Target, a DUF6841 domain-containing protein from Cyanophyceae (possibly a single domain of it): MCNEIKEILNTFGAYIQAFNSLEPTKVLPFFHLPSMLITSTEVAVMEKPIEVLGVFAILMDDLKNKNFKESQIVGSLEVQQLSDNQGQVVGVAKRFDRSDAEIEHFGFTYTLRKVEDKWKIISGVLYESETLSNSKSLV

Starting antibody Fv, numbered sequentially along each chain: VH: EVQLQQSGTVLARPGASVKMSCEASGYIYDRAIIHWVKQRPGQGLEWIGAIRTKDGSASYIQKFKGKAKLTAVTSTTSVYMELSSLTNEDSAVYYCTLIRPFVIMQYWGQGTLVTVSA VL: EIVLTQSPVTLSVTPGDSVSLSCRASRDGIVLMHWFQQTSHESPRLLIKYASDLVSGIPSRFSGSGSGTDFTLSINSVETEDFGMYFCQQLGYRSSTFGGGTKLEIK

Here is the predicted structure of the unmutated complex.
């Protein structure tokens, strides 16, 4: 595994742990500005730090209301370096409440861009995991 | 463009119940939440509760538990608020607002005036 | 639940004065603080989002500042159309809180 693939994987893992804290300020450093979060129904364009904080504050408030405990990656991640400064992470996540019941699950495709020697998330696409859940390893 | 249309003015007697509606039009998201806000004449804004249109799940501030009941019609953009056991303190304008989580936009209805009088 | 306390309750000023309205939260870490204006029986109008971002179309004499527990709405050189009620809001997905309001009145 090349050093850049390891760095992308480490960055994404740290992002997941930061998200589990439900503190928007801890998620902000992982994002490129501008960046996007994309679902089947919405596109969030985040050009300023406060917009990243706002999007995640709302998402995290929803999860707090659902008694969120943590997110876990299901199976393996597909990690690719697409160029010297572009990378991609594809996988499936599940969210659990404090009773260890599943709240939700989803597939994701994150694109990252390397800026000043740090990998930053520039887009996240979230979708129904069934298109990925029937697949073998995504590597 | 998102627009919220609320039902018309209600005149009610003490002890009665009233049911008002809020209908969203335009582009509606599966994570959309409708908030309800009370404003008595000359007073500030008071948050009542919220309901998700997709599944009808509702939450309320403690003061309005048992006073307000929020419902949604499945697979529509319409929500309802019912106020029970009306008193003069319930005379107010009631607003619905819609929250879009990913664009952090808040849209307001025009308000429903409720007047409770003997 | 978060409590927002606005001060002063009433602020009487002459057009041309510069003013500051305060909103204090009962706990820190507030990210989504918004400011609204209501000058009649109409629905509130959003002025400032995220504590400091001026909404498109709102005059530049309005500005917002603060973080954590202390937030301020400033109006530089009050104009006659500015008189009315001002509310701060902590926005949440499934809950929200408003301050009690500040009445900005002439004199």

The site on the target has a helical part, running from Ile50 to Asp62, and a strand-and-loop part, from Leu37 to Lys48. Hydrophobic residues such as Leu37, Val55, Ile58 and Leu59 share it with the acidic Glu42, Glu51, Asp61 and Asp62. In the starting design, heavy-chain CDR-H3 reaches both parts, while the light-chain loops lie mainly along the helical one. All structures and outcomes here are computed, not measured, and real binding may differ.

## Step 1: heavy-chain Asp30

Heavy-chain p.Asp30Asn removes the charge from a CDR-H1 residue that rests against target Thr41. The variant ranks about level with the starting design, which remains the running best. The asparagine makes no lasting contact, and elsewhere light-chain Asp53 comes close to the like-charged target Glu51. Neither the carboxylate nor its contact with Thr41 seems to contribute much.

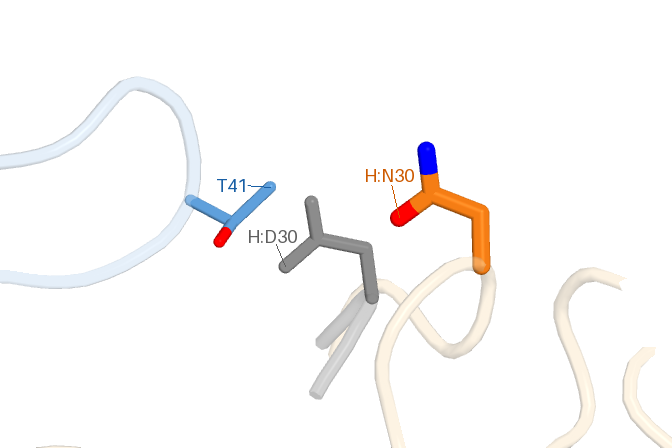
Heavy-chain p.Asp30Asn beside target Thr41, with the old side chain in gray, the new one in orange and target residues in blue. Dashes in these pictures mark polar contacts in a single prediction; the text counts only contacts that most of the models share.

## Step 2: heavy-chain Ile104

In CDR-H3, heavy-chain Ile104 lies against target Gly54, Val55 and Ile58, and p.Ile104Gly removes its side chain. This design is predicted to bind worse. It has no reliable placement on the target, plausibly because glycine both gives up hydrophobic contact with the helix and loosens the loop.

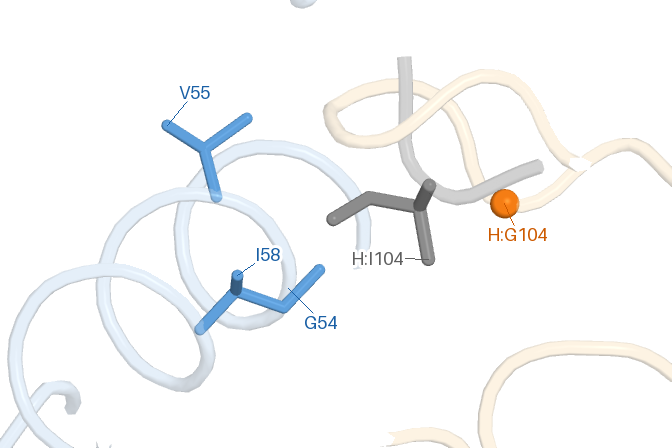
Heavy-chain p.Ile104Gly with target Gly54, Val55 and Ile58.

## Step 3: heavy-chain Asp30 and Pro101

Heavy-chain p.Asp30Pro/p.Pro101Ala changes the neighbour of target Thr41 along with a CDR-H3 proline that only grazes target Glu42, Val55 and Ile58. The pair ranks worse, and the orientation of the complex becomes uncertain. Adding or removing a proline can reshape a loop, so either mutation could be responsible.

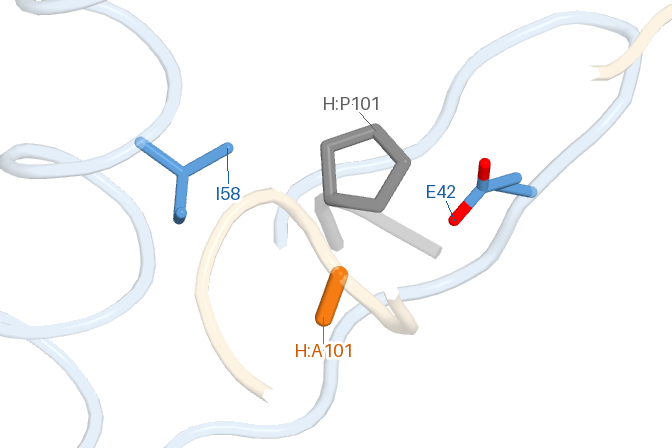
Heavy-chain p.Pro101Ala near target Glu42 and Ile58, with the variant overlaid on the earlier design's pose.

## Step 4: heavy-chain Asp30

With p.Asp30Tyr, a large aromatic ring replaces the heavy-chain aspartate next to target Thr41. Predicted binding is worse, and no convincing docked arrangement emerges. Since the similarly sized asparagine is tolerated, bulk is a likelier problem than loss of charge.

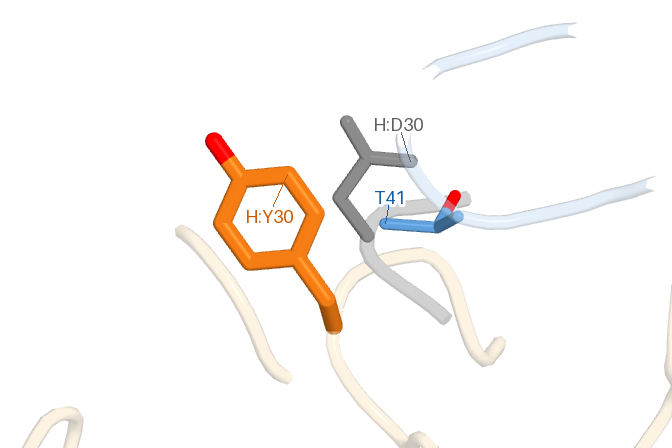
Heavy-chain p.Asp30Tyr beside target Thr41.

## Step 5: light-chain Tyr93

Light-chain Tyr93, in CDR-L3, contacts target Ile58 and Asp62 and hydrogen-bonds through its backbone to Asp61. The mutation p.Tyr93His ranks worse than the running best, with the antibody's position left in doubt. Histidine could offer the same backbone bond, so I suspect its smaller, more polar ring covers Ile58 less well.

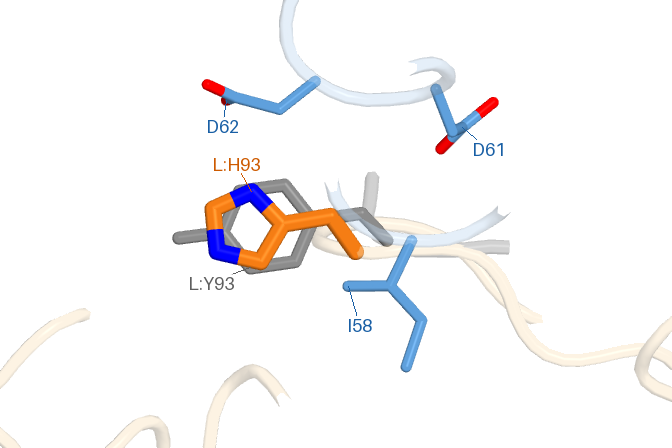
Light-chain p.Tyr93His with target Ile58, Asp61 and Asp62.

## Step 6: heavy-chain Phe102 and light-chain Tyr50

Here the mutations are heavy-chain p.Phe102Ser/light-chain p.Tyr50Phe. The CDR-H3 phenylalanine sits between the strands and the helix, touching target Leu37, Thr39, Glu42, Ala44, Val55 and Leu59, while the CDR-L2 tyrosine meets target Ile50 and Glu51. The combination is predicted to bind worse and cannot be placed with confidence. Losing a whole ring from a hydrophobic patch looks more costly than losing a hydroxyl, although this step cannot separate the two.

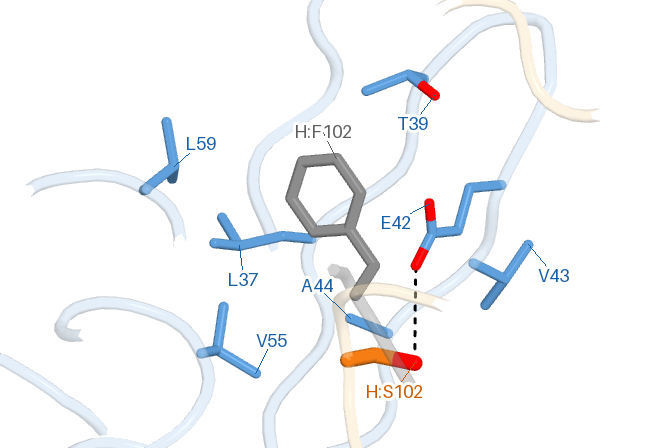
Heavy-chain p.Phe102Ser among target Leu37, Thr39, Glu42, Val43, Ala44, Val55 and Leu59.

## Step 7: light-chain Tyr50 and Asp53

Light-chain p.Tyr50Arg/p.Asp53Ile replaces two CDR-L2 residues, the tyrosine on target Ile50 and Glu51 and an aspartate salt-bridged to target Lys48. The result ranks worse, so the starting design is still the running best. The model offers no dependable complex to inspect. Lost aromatic packing or a hydrophobic residue among charged neighbours could each explain it.

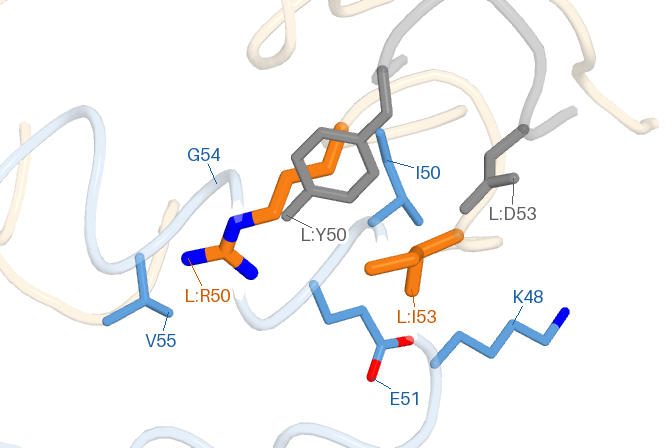
Light-chain p.Tyr50Arg/p.Asp53Ile with target Lys48, Ile50, Glu51, Gly54 and Val55.

## Step 8: heavy-chain Phe102 and light-chain Gly92

Heavy-chain p.Phe102Tyr/light-chain p.Gly92Arg adds a hydroxyl to the ring between strands and helix, and a long basic side chain to a CDR-L3 position that just brushes target Ile58 and Asp61. The variant is predicted to bind better and becomes the running best.

The antibody shifts on the site. Heavy-chain Tyr102 lies against target Glu42, Val55, Ile58 and Leu59, and its backbone hydrogen-bonds to Glu42. Light-chain Arg92 rests on target Asp61 and forms a salt bridge with it. Heavy-chain Val103 now reaches target Ala44, heavy-chain Ile104 leaves target Ile58, and a like-charge approach between heavy-chain Arg52 and target Lys66 disappears. Keeping an aromatic ring while adding a complementary charge makes chemical sense, but neither mutation can take the credit alone.

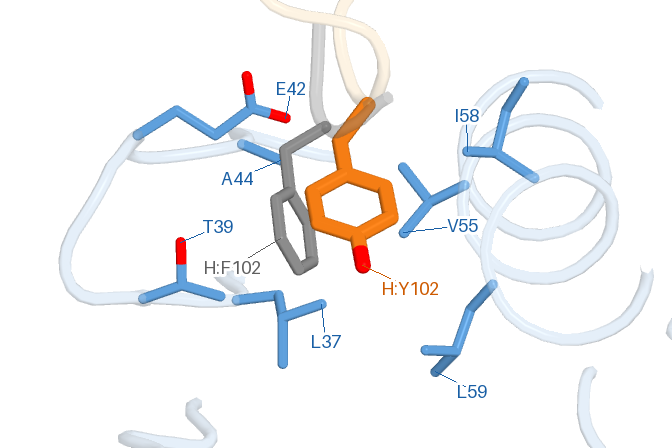
Heavy-chain p.Phe102Tyr among target Leu37, Thr39, Glu42, Ala44, Val55, Ile58 and Leu59.

## Step 9: heavy-chain Tyr102

Heavy-chain p.Tyr102Met puts a flexible hydrophobic chain in place of the ring on target Glu42, Val55, Ile58 and Leu59. It ranks far worse, and the prediction no longer settles on a binding mode. Hydrophobicity alone appears insufficient here; the broad, rigid face of the ring probably matters.

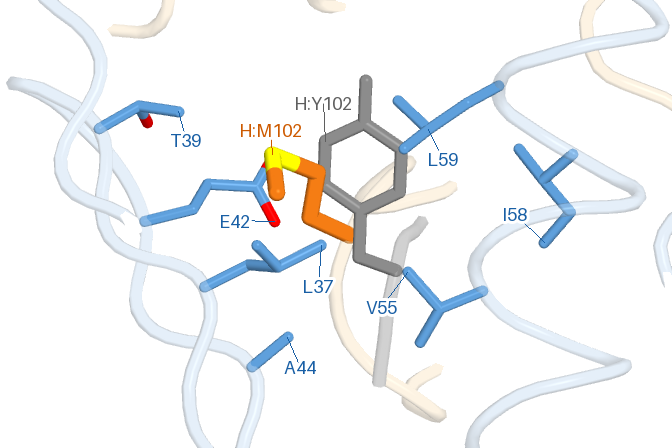
Heavy-chain p.Tyr102Met among target Leu37, Thr39, Glu42, Ala44, Val55, Ile58 and Leu59.

## Step 10: heavy-chain Val103

Next along CDR-H3, heavy-chain Val103 touches target Ala44, and p.Val103Ser makes it small and polar. Predicted binding is better, and the serine is carried forward. It keeps the Ala44 contact and hydrogen-bonds to target Glu42 through both its backbone and its side chain, while heavy-chain Tyr102 extends its packing to target Leu37 and Thr39. The hydroxyl likely gives the glutamate a partner that valine cannot, and may help seat the neighbouring ring.

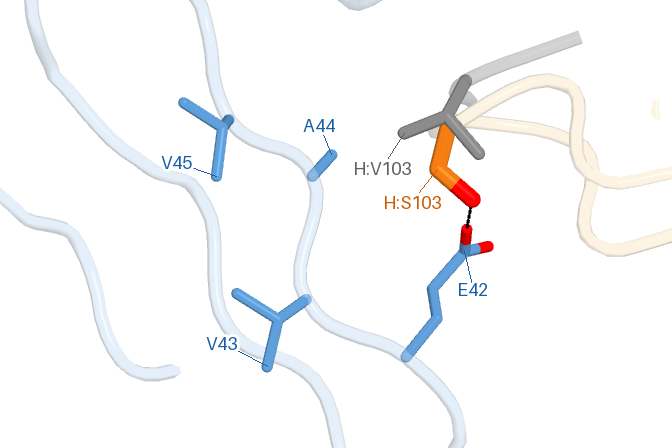
Heavy-chain p.Val103Ser with target Glu42, Val43, Ala44 and Val45.

## Step 11: heavy-chain Tyr102

Heavy-chain Tyr102 now touches target Leu37, Thr39, Glu42, Val55, Ile58 and Leu59, and p.Tyr102His swaps in a five-membered ring. This design is predicted to bind far worse, with no trustworthy pose. Histidine is aromatic, but presumably too small and polar for these largely hydrophobic surroundings.

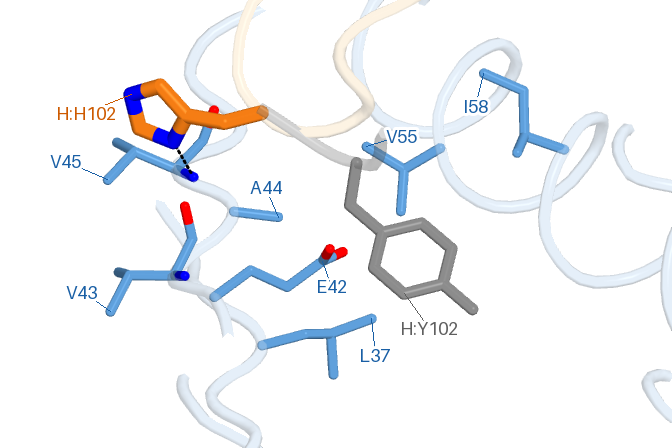
Heavy-chain p.Tyr102His among target Leu37, Glu42, Val43, Ala44, Val45, Val55 and Ile58.

## Step 12: heavy-chain Arg31

In the running best, heavy-chain Arg31 of CDR-H1 leans on target Thr41 and forms a salt bridge with target Glu128. Shortening it with p.Arg31Ser gives a design that ranks better and takes over as the running best.

Heavy-chain Ser31 and Asp30 both make backbone-to-backbone hydrogen bonds with target Ser40, and heavy-chain Tyr29 picks up target Val43. Light-chain Arg92 loses its packing against target Asp61. The smaller residue seems to let CDR-H1 approach the target loop more closely, which may be worth more than the lost salt bridge.

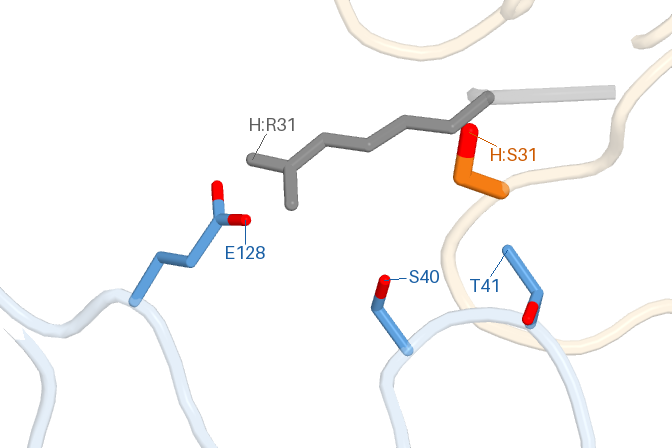
Heavy-chain p.Arg31Ser with target Ser40, Thr41 and Glu128.

## Step 13: light-chain Lys49

Light-chain p.Lys49Val alters a framework residue that forms a salt bridge with target Glu51. The variant ranks far worse. Valine finds no steady partner, the antibody moves, and CDR-H1 loses its backbone bonds to target Ser40. A new salt bridge from heavy-chain Arg100 to target Glu42 does not make up the difference. The lysine probably helps set the orientation of the whole Fv, and may also offset the negative charge where light-chain Asp53 approaches target Glu51.

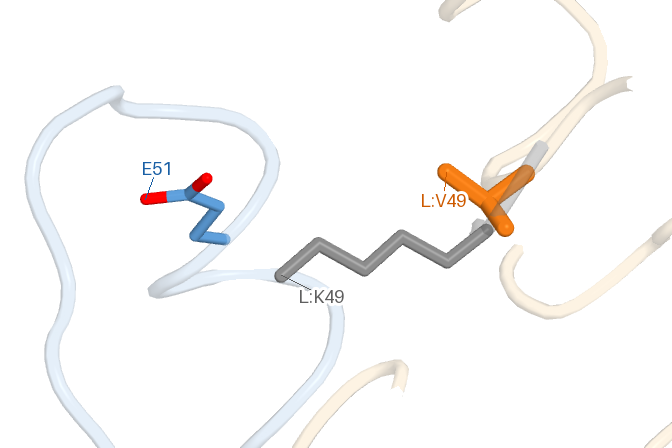
Light-chain p.Lys49Val beside target Glu51.

## Step 14: heavy-chain Tyr102

Heavy-chain p.Tyr102Val places a short, branched side chain where the ring spans the target's strands and helix, from Leu37 to Leu59. Binding is predicted to be far worse. In a shifted pose the valine touches only target Ala44, the CDR-H1 bonds to target Ser40 are gone, and heavy-chain Arg52 again approaches target Lys66. Valine seems too short to bridge the site, consistent with a need for a large, flat, mostly nonpolar side chain.

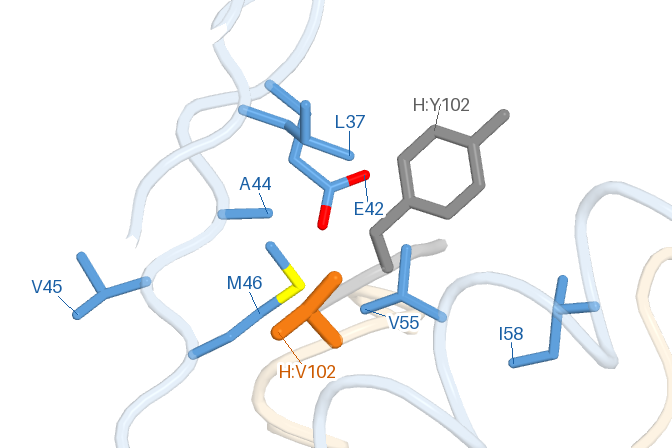
Heavy-chain p.Tyr102Val among target Leu37, Glu42, Ala44, Val45, Met46, Val55 and Ile58.

## Step 15: light-chain Asp53

Light-chain Asp53 pairs with target Lys48 and touches Ile50, but it also sits near the like-charged Glu51. With p.Asp53Ser, the design ranks better and becomes the running best.

The serine lies against target Glu51 and hydrogen-bonds to it. Elsewhere, heavy-chain Arg100 gains a hydrogen bond to the backbone of target Thr41, while heavy-chain Ser31 gives up its bond to target Ser40. Turning a repulsion into a hydrogen bond apparently outweighs the lost salt bridge. The isoleucine tried here in step 7 could not make that bond, though it came with another mutation.

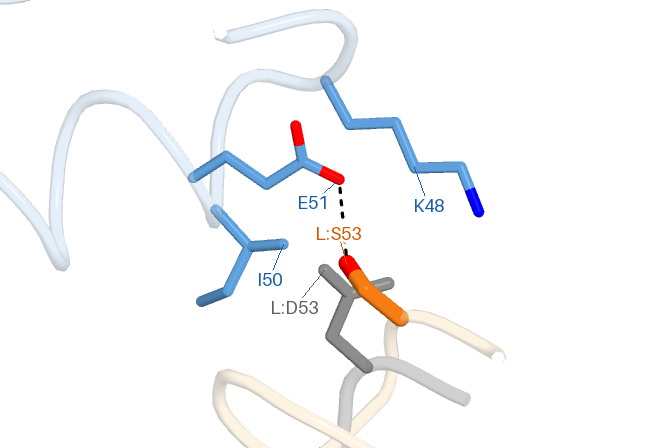
Light-chain p.Asp53Ser with target Lys48, Ile50 and Glu51.

## The resulting design

The best design overall carries heavy-chain p.Arg31Ser/p.Phe102Tyr/p.Val103Ser and light-chain p.Asp53Ser/p.Gly92Arg. It ranks far better than the start, and its interface is predicted with confidence.

Final sequence: VH: EVQLQQSGTVLARPGASVKMSCEASGYIYDSAIIHWVKQRPGQGLEWIGAIRTKDGSASYIQKFKGKAKLTAVTSTTSVYMELSSLTNEDSAVYYCTLIRPYSIMQYWGQGTLVTVSA VL: EIVLTQSPVTLSVTPGDSVSLSCRASRDGIVLMHWFQQTSHESPRLLIKYASSLVSGIPSRFSGSGSGTDFTLSINSVETEDFGMYFCQQLRYRSSTFGGGTKLEIK

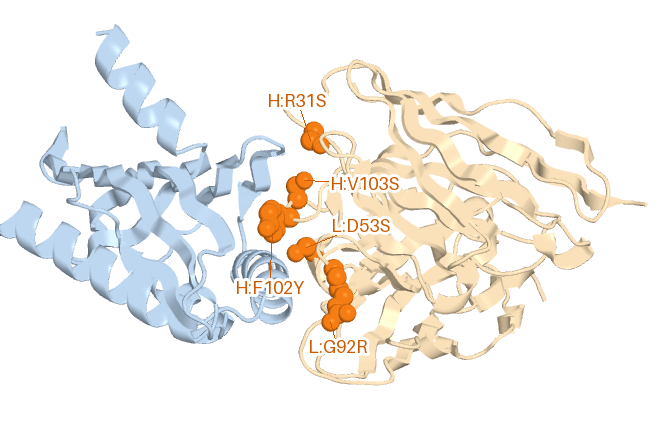
The whole final complex, with the target in pale blue, the antibody in pale orange and side chains that differ from the start as orange spheres.

## What this target wants

Above all, the predictions favor a six-membered aromatic ring at heavy-chain position 102, against target Val55, Ile58 and Leu59. Tyrosine and phenylalanine both fit, whereas methionine, histidine and valine rank far worse than tyrosine. Light-chain Tyr50 and Tyr93 add further cover on target Ile58, and every variant that changes either ranks worse, though only the latter is tested alone.

Around that core, the predictions favor partners for the target's acidic residues: serine at heavy-chain 103 for Glu42, and serine at light-chain 53 for Glu51. Arginine at light-chain 92 suits target Asp61, although its benefit is never isolated. Light-chain Lys49 and heavy-chain Ile104 are worth keeping, even though neither is among the final model's main contacts. In CDR-H1, modest side chains at heavy-chain 30 and 31 appear to let the backbone reach target Ser40.

The modelled outcomes argue against bulk at those CDR-H1 positions, glycine at heavy-chain 104 and an acidic residue beside target Glu51. A salt bridge is not automatically worth preserving: removing the one at light-chain 49 is predicted to cost a great deal, while those at heavy-chain 31 and light-chain 53 are better traded for hydrogen bonds.